Minibinder substitutions against a Campylobacterota phage tail protein

A phenylalanine, flanked by a glycine and an isoleucine, lies on a strand in the binding site of this target, a phage tail protein from Campylobacterota (possibly a single domain of it). The site also takes in other strands, loops and a helical stretch bearing hydrophobic and basic side chains. The binder has 63 residues and two helices. Every structure here is computed, and every outcome is inferred from the modelled interface rather than measured.

Target sequence: MNYAALLRGKDVFVEGIGFIGKVGDIELPKISFKQADVNNMKIDTGVLEPMEAKLTLNELNDILWTAVSKRLKDMPTFVVKASAVSDGVETSIYVEMSGWVSESENPVKNVGDAIEVTLNINVQTYRLEIDGKEKYGIDIPNYICKIDGVDTYETLRKHIM

Starting binder: MSEKYKNVTEEDFDELFNKIWDIYRKYKDLFTKGKEGDKAFDEFSEKAEEEQEKFFKEIEKRN

In silico complex, binder last:
Amino acid sequence: MNYAALLRGKDVFVEGIGFIGKVGDIELPKISFKQADVNNMKIDTGVLEPMEAKLTLNELNDILWTAVSKRLKDMPTFVVKASAVSDGVETSIYVEMSGWVSESENPVKNVGDAIEVTLNINVQTYRLEIDGKEKYGIDIPNYICKIDGVDTYETLRKHIM
Amino acid sequence: MSEKYKNVTEEDFDELFNKIWDIYRKYKDLFTKGKEGDKAFDEFSEKAEEEQEKFFKEIEKRN
């Protein structure tokens, strides 16, 4: 199931700033591992590829966004909680991600005072919960990578290979 | 910048953000409780949006 497409029309809270905004669209990070070539074989190094996310914020007051954007420099944390329905089954989704932020597009003024902003996030920490159960728990600076509760970085030893 | 918001200051925004953060603090632990957390996040979001609306109404009155 592609959970990114199911998060439309929800709010995002930016922890550390104290900002609440409307999510127009969100692209969650794809989790993949770097492969290495050894003797004509692909070896899974267990090292995460860079994680990137996109977040589109709608219905923003441009003055509010100016104030928020000044405060984005210190790796803000984005918190999204959403529900999605597929085949009559409701799923609860919790996203928490932090990282370096850059705007991929200048603010676009709509009719009236509202603006739309798209943010690119170089994700450094990522927590995804599905119906209260952790799917991903990743913290790159602290060398934590949990997938379905299994800490894949605990067994990684670069110096012994 | 809109003329109706010319008198707004960084301290005004800090006060708004602190109010929303205080509300967030009351709800935060509920967000990770599956579907029960969905309702808590909706309640938090409504209260936070009310504070942002109230903020802009107050700033407009300064003009």
């Amino acid at each position: 199931m592609n959970y990114a497409a199911l998060l439309r029309g929800k709010d995002v809270f930016v922890e550390g700033i104290g900002f609440i905004g409307k999510v127009g669209d969100i692209e969650l990070p794809k989790i993949s591992f770097k492969q290495a070539d050894v003797n004509n074989m692909k070896i899974d190094t267990g090292v995460l590829e860079p994680m990137e996310a996109k977040l589109t914020l709608n219905e923003l007051n441009d003055i509010l966004w100016t104030a928020v954007s000044k405060r984005l420099k210190d790796m803000p944390t984005f918190v999204v909680k959403a529900s999605a329905v597929s085949d009559g089954v409701e799923t609860s989704i919790y996203v928490e991600m932090s990282g370096w932020v850059s705007e991929s597009e200048n603010p676009v003024k709509n009719v009236g005072d509202a603006i739309e902003v798209t943010l690119n996030i170089n994700v450094q920490t990522y927590r995804l919960e599905i119906d209260g159960k952790e799917k991903y728990g990743i913290d790159i600076p602290n060398y934590i990578c949990k997938i379905d509760g299994v800490d894949t970085y605990e067994t990684l030893r670069k110096h012994i290979m | 910048m809109s003329e109706k918001y010319k008198n707004v200051t960084e301290e005004d925004f800090d006060e708004l953000f602190n109010k929303i953060w205080d509300i967030y603090r009351k709800y935060k632990d509920l967000f990770t409780k599956g579907k029960e957390g969905d309702k808590a996040f909706d309640e938090f979001s409504e209260k936070a949006e009310e504070e942002q609306e109230k903020f802009f109404k107050e700033i407009e009155k300064r003009n």

That phenylalanine is target F19. Substitutions are always in the binder, and target residues are identified as such. Each design is built on and compared with the reference, meaning the best design so far, initially the starting binder.

The first design combines W21Q and E49Y. In helix 1, W21 rests on target G16 and G18; in helix 2, E49 forms a salt bridge with target K22 but lies near the like-charged D11. With both substitutions, predicted binding comes out stronger, and this becomes the reference. Q21 hydrogen-bonds to the target's G16 backbone, while Y49 hydrogen-bonds to target D11 and packs on F19, as F41, F44 and S45 now do too. Relieving repulsion and covering the ring plausibly help, though neither substitution is tested alone.

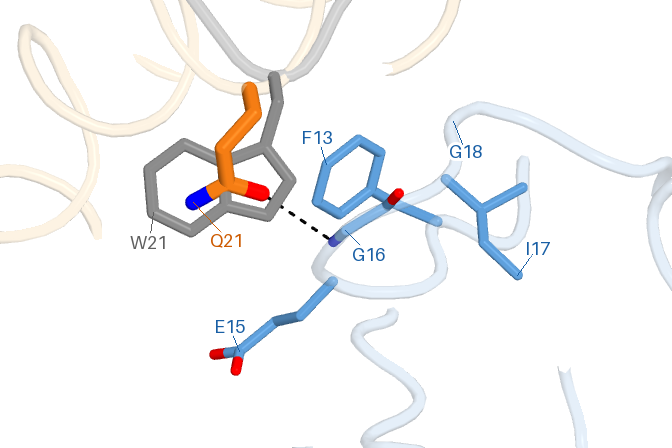
W21Q beside target G16, I17 and G18, with the old side chain gray, the new one orange and target residues blue. The close-ups each come from a single predicted structure, whose polar contacts are dashed; the description keeps to bonds found in a majority of the models.

E10Y and K35N replace a helix 1 glutamate paired with target K70 and R71, and a helix 2 lysine lying against target E90. Put simply, the pair is predicted to make the binder stick less tightly. Y10 packs on target A67 and K70, and N35 has no steady partner. Packing may be a poor exchange for salt bridges on this basic patch.

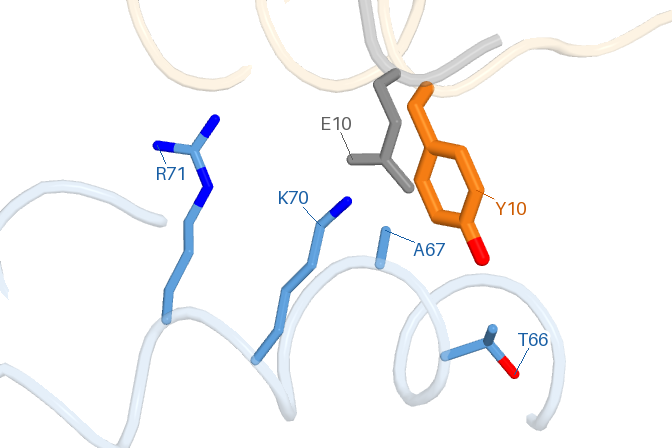
E10Y with target A67, K70 and R71.

T32P changes a residue in the loop between the helices, where threonine touches target Y94 and E129. Against the target, the T32P form is predicted to perform better, and it becomes the reference. Proline keeps both contacts and adds target R127, while D38 gains a hydrogen bond to target S83. The gain belongs to this substitution alone, perhaps because the ring stiffens the loop in a shape that fits.

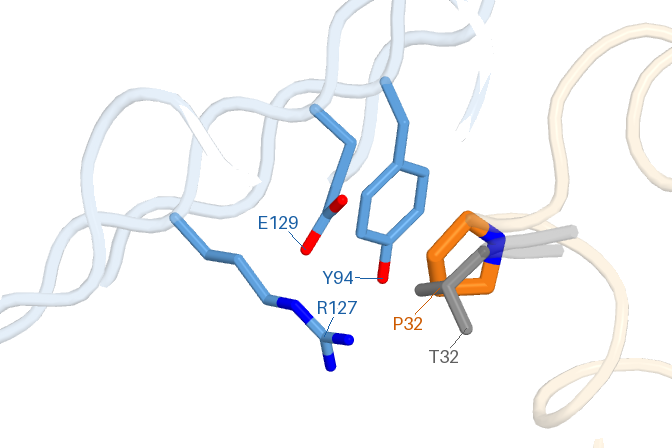
T32P with target Y94, R127 and E129.

F17L and F31K remove aromatic rings from helix 1. F17 packs on target I17, L64 and R71; F31 packs on target Y94 and makes a backbone hydrogen bond to K81. Set against the reference, the variant's modelled binding is far inferior. The binder shifts, L17 meets target G18, F19, A67, V68 and R71, and K31 hydrogen-bonds to target Y94 without the backbone link. Either ring may be needed to seat the helix.

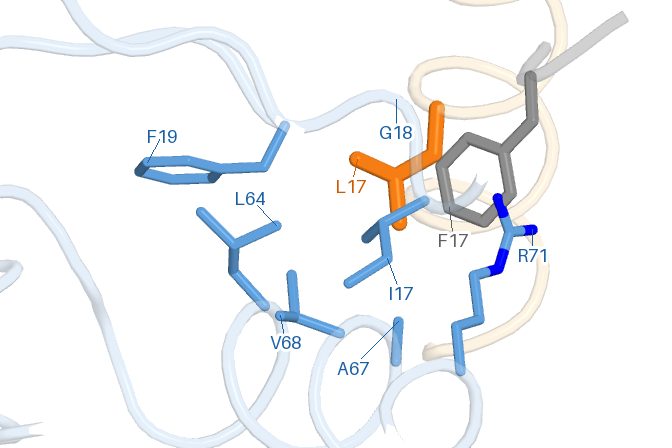
F17L with target I17, F19, L64 and R71.

E10Q, F17L, K35H and D38R come together. E10 and F17 face the target's helical stretch, while in helix 2, K35 and D38 form salt bridges with target E90 and K81 respectively. Predicted binding is severely impaired, and no reliable pose emerges. Arginine would put a positive charge near target K81, but the cause cannot be singled out.

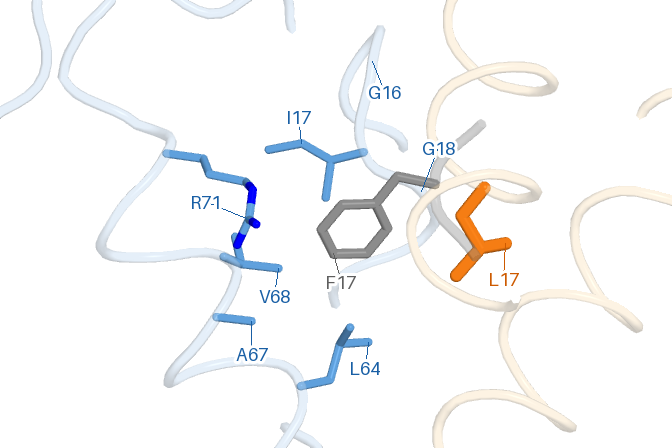
F17L, with the variant laid onto the reference's pose, near target I17, L64 and R71.

D14P and K35F replace the helix 1 partner of target R71 and the helix 2 partner of target E90. With these, computed binding comes out weaker than for the reference. F35 spreads over target S83, E90, T91 and S92, but P14 makes no lasting contact, and E10 also loses its bridge to target R71. Proline lacks a backbone amide hydrogen and may distort the helix.

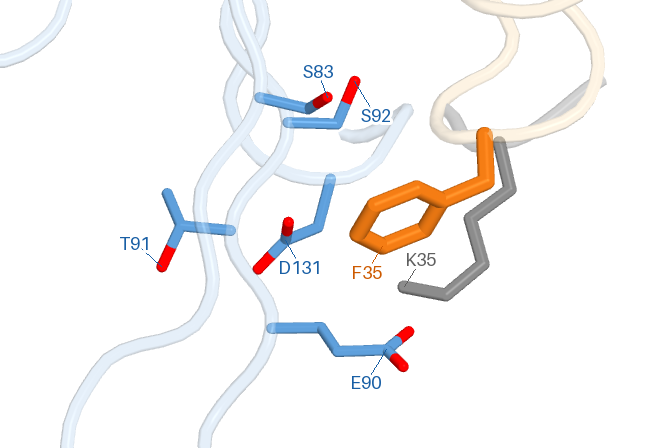
K35F with target S83, E90, T91 and S92.

Y5W and G34Y enlarge loop residues: Y5 leans on target I63, and G34 makes a backbone hydrogen bond to target K81. The pair is expected to make the binder stick less tightly. W5 still touches target I63, whereas Y34 packs on target S92 and D131 and gives up the backbone bond. D38 leaves target S83, suggesting that bulk at position 34 disturbs a close approach.

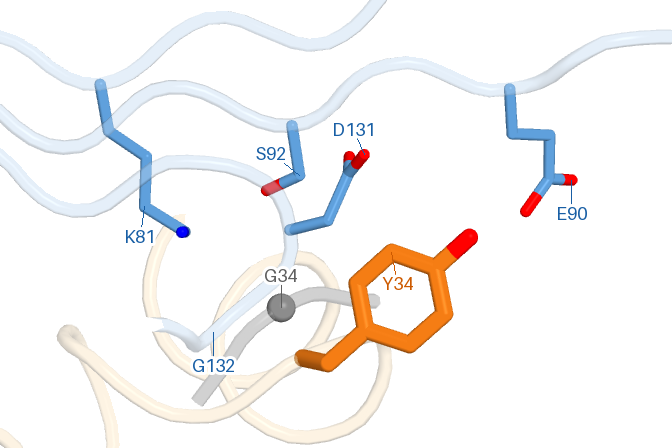
G34Y with target K81, S92 and D131.

K35N returns with F44I, both in helix 2. K35 pairs with target E90, and F44 packs on target F13 and F19. This form performs worse than the reference in the prediction. N35 only grazes target E90, I44 has no steady contact, and the loop loses its hold on target K81, Y94 and R127. Isoleucine may be too short to reach the target's rings.

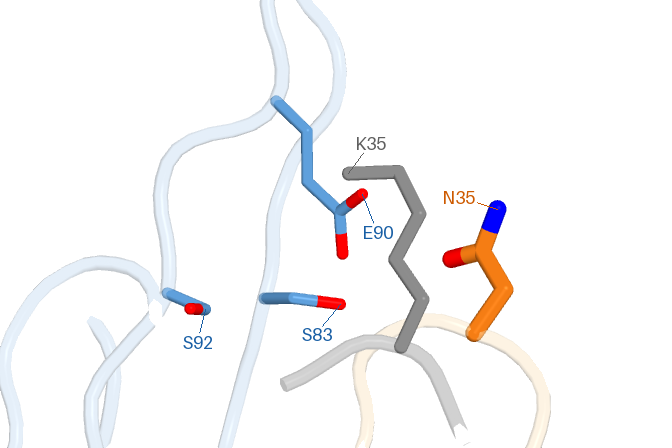
K35N with target S83, E90 and S92.

F17Q and P32V alter the ring against target I17, L64 and R71 and the proline against target Y94, R127 and E129. The variant's predicted binding is inferior to the reference's. Q17 hydrogen-bonds to the target's G16 backbone but leaves L64 and R71, and V32 misses target R127. Both give up packing, which the new hydrogen bonds apparently do not repay.

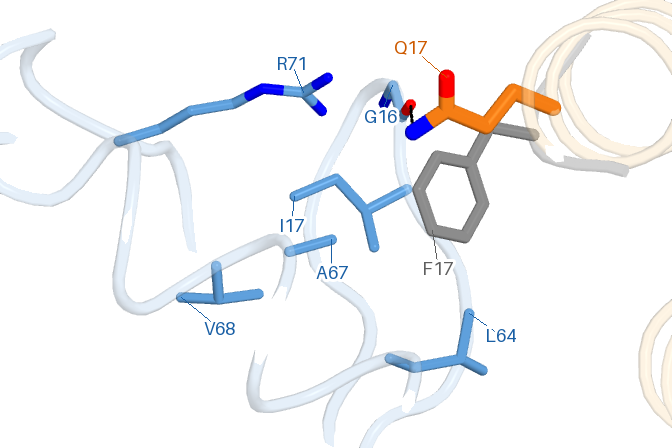
F17Q with target G16, I17, L64 and R71.

F17D, G34Q, F41Q and A48V span the interface. F17 covers target I17 and L64, and G34 bonds to target K81; in helix 2, F41 touches target F19 and K81, and A48 touches target F19. Modelled binding is greatly impaired, with no dependable placement of the binder. Putting polar groups where rings covered hydrophobic surface is a likely contributor.

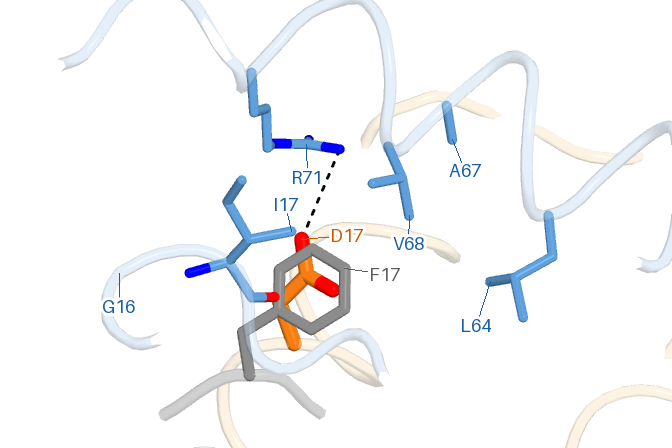
F17D with target I17, L64 and R71.

I20Q alone changes a helix 1 residue that packs on target F13 and G18. Predicted binding comes out about equal, and the reference stays. Q20 only brushes the target strand, while F17 gains target G18, F19 and V68, and D38 leaves target S83. Isoleucine seems dispensable here, possibly because neighbouring packing compensates.

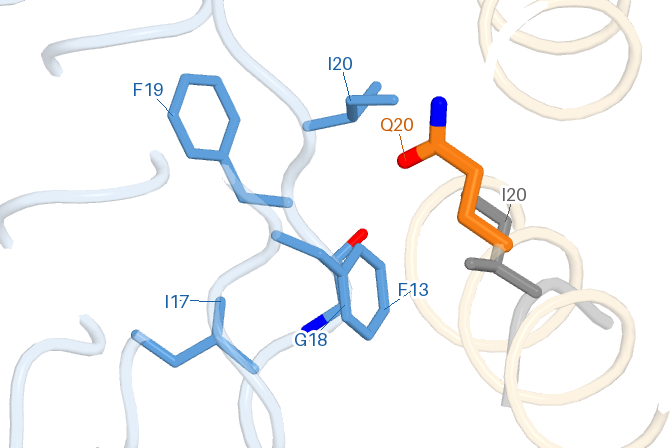
I20Q with target F13, G18 and F19.

Next are F17E, F44L, S45E and Y49F. F17 lies on target I17, L64 and R71; F44, S45 and Y49 all touch target F19, and Y49 hydrogen-bonds to target D11. The set is predicted to make the binder stick far less tightly. E17 forms a salt bridge with target R71 but leaves I17 and L64. L44 loses target F19, E45 nears the acidic target D11, and F49 lacks the hydroxyl to bond with it. The new bridge apparently cannot offset these losses.

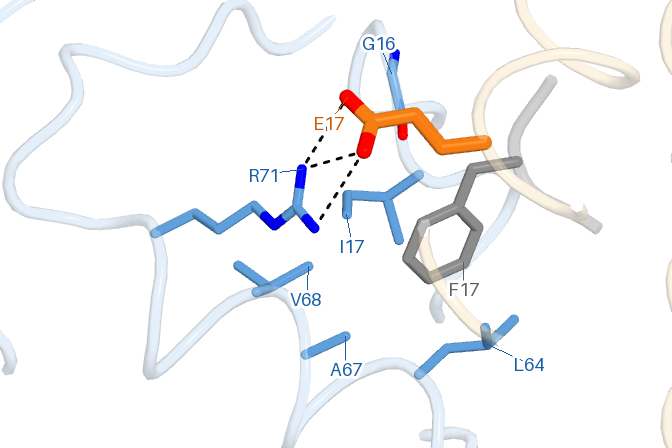
F17E with target G16, L64 and R71.

K35L, F41E, Y49R and Q52L all fall in helix 2. K35 pairs with target E90, F41 and Y49 pack on target F19, and Q52 hydrogen-bonds to that residue's backbone. This form is computed to perform much worse than the reference, and its pose is too uncertain to read. Replacing the rings around target F19 with charges is one plausible cause.

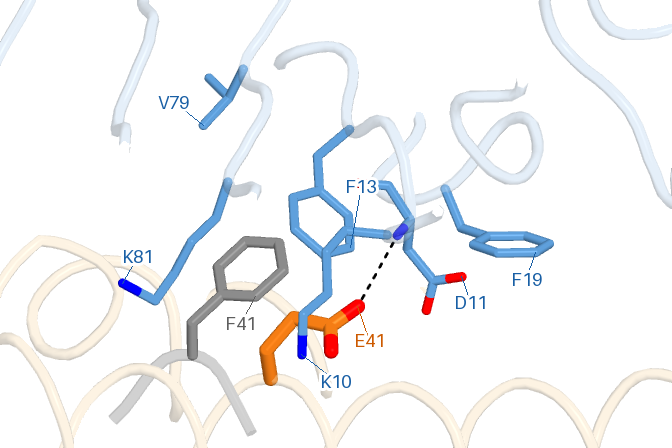
F41E with target D11, F19 and K81.

D14G and Y49E remove an aspartate paired with target R71 and a tyrosine on target D11 and F19. Set against the reference, the variant has inferior predicted binding. G14 scarcely reaches the target, and E49 recovers the starting bridge to target K22 along with the repulsion from D11. This fits a preference for tyrosine at 49, although glycine may also loosen helix 1.

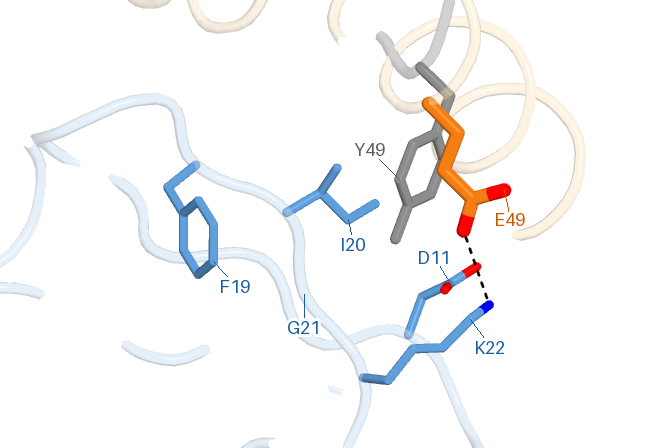
Y49E with target D11, F19 and K22.

F17L is joined by F31W, G37Y and D38Y. F17 packs on target I17, L64 and R71, and F31 on target Y94; in helix 2, G37 skims target K81 and D38 forms a salt bridge with it. Computed binding is heavily impaired. The binder shifts, L17 leaves target I17, and W31 hardly meets target Y94, to which Y37 now hydrogen-bonds. Y38 packs on target K81 without the charge pairing. The added bulk may crowd the region around the loop.

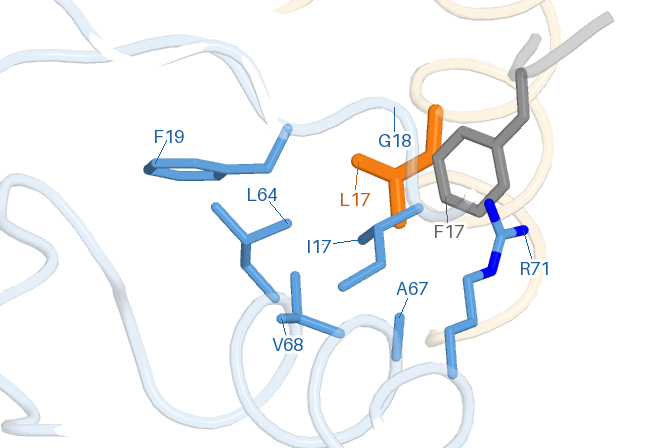
F17L with target I17, F19, L64 and R71.

I20Q reappears with R25E, F41W and Q52I. I20 touches target F13 and G18, R25 in helix 1 has no steady contact, F41 packs on target F19 and K81, and Q52 bonds to the target's F19 backbone. With these, predicted binding comes out stronger, and all four enter the reference. W41 extends to target V79, and Q20 takes over bonding to the target's F19 backbone, while I52 is barely in contact and E25 makes no steady contact. The larger ring is an appealing explanation, since I20Q alone changes little, but it is not isolated.

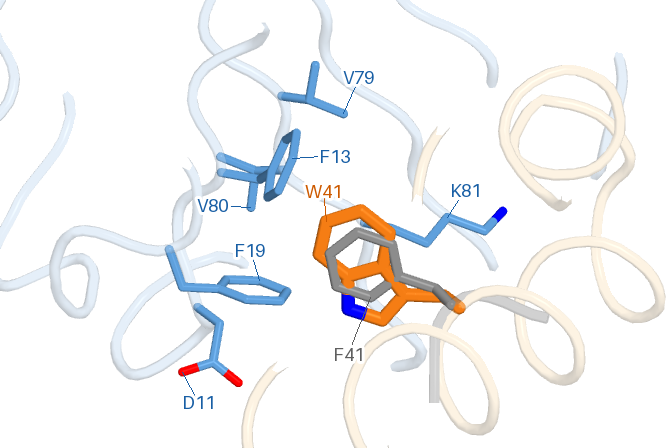
F41W with target F19, V79 and K81.

Q21V and Y24F remove polar groups from helix 1, where Q21 hydrogen-bonds to the target's G16 backbone and Y24 to target E15. The pair is predicted to make the binder stick less tightly. V21 packs on target G16 and I17, and F24 on target F13, E15 and V79. Packing grows, so the missing hydrogen bonds are the likelier cause.

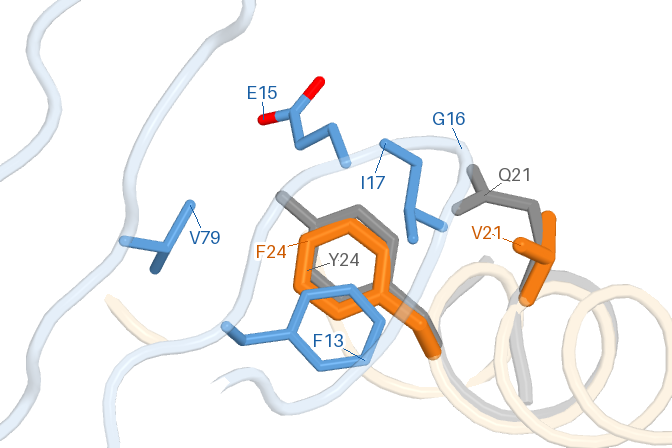
Y24F and Q21V with target F13, E15, G16, I17 and V79.

S2A, D14K, S45D and F56M change residues touching target I63, R71, F19 and N61 respectively, from the N-terminal loop to late helix 2. This form is predicted to perform on a par with the reference, which stays. A2 and K14 lack steady contacts, D45 packs on target F19 and D11 despite the latter's like charge, and M56 adds target L64. Either these positions are tolerant or gains and losses cancel; the D14 salt bridge is apparently not essential.

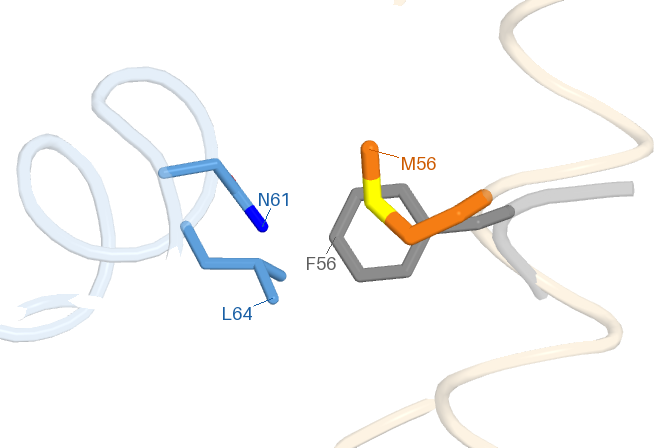
F56M with target N61 and L64.

K35Q and S45Y replace a lysine that now only skims target E90 and S92, and a serine on target F19. The variant's modelled binding is essentially indistinguishable from the reference's, and it is not carried forward. Q35 remains marginal. Y45 packs and hydrogen-bonds at target D11, but Y49 loses its packing there, so the new tyrosine may merely duplicate its neighbour's role.

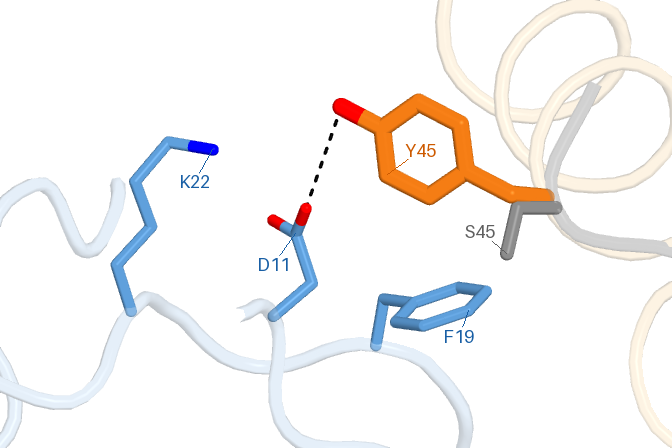
S45Y with target D11, F19 and K22.

The best design overall carries I20Q, W21Q, R25E, T32P, F41W, E49Y and Q52I. Its modelled interface is confident, and it is predicted to bind far better than the starting binder.

Final binder: MSEKYKNVTEEDFDELFNKQQDIYEKYKDLFPKGKEGDKAWDEFSEKAYEEIEKFFKEIEKRN

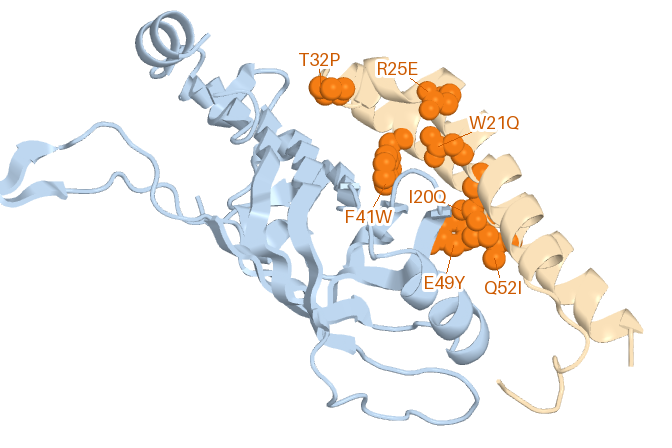
The whole final complex, with the target pale blue, the binder pale orange and side chains that differ from the start as orange spheres.

The predictions favor aromatic side chains around target F19: tryptophan at binder position 41, phenylalanine at 44 and tyrosine at 49, whose hydroxyl suits target D11. They favor phenylalanine at 17, against target I17, L64 and R71; every design replacing it fares worse, though always alongside other substitutions. Hydrogen-bonding side chains suit Q21 and Y24, facing target G16 and E15. Around the loop, the preference is for F31, P32 and G34, with acids at 10 and 38 to meet target K70, R71 and K81. Only the proline's benefit is shown in isolation.

Positions 20, 35 and 45 allow some variation. The predictions argue against charges in place of the interface rings, proline or glycine at 14, bulk at 34, 37 and 38, and trading established hydrogen bonds or salt bridges for packing alone.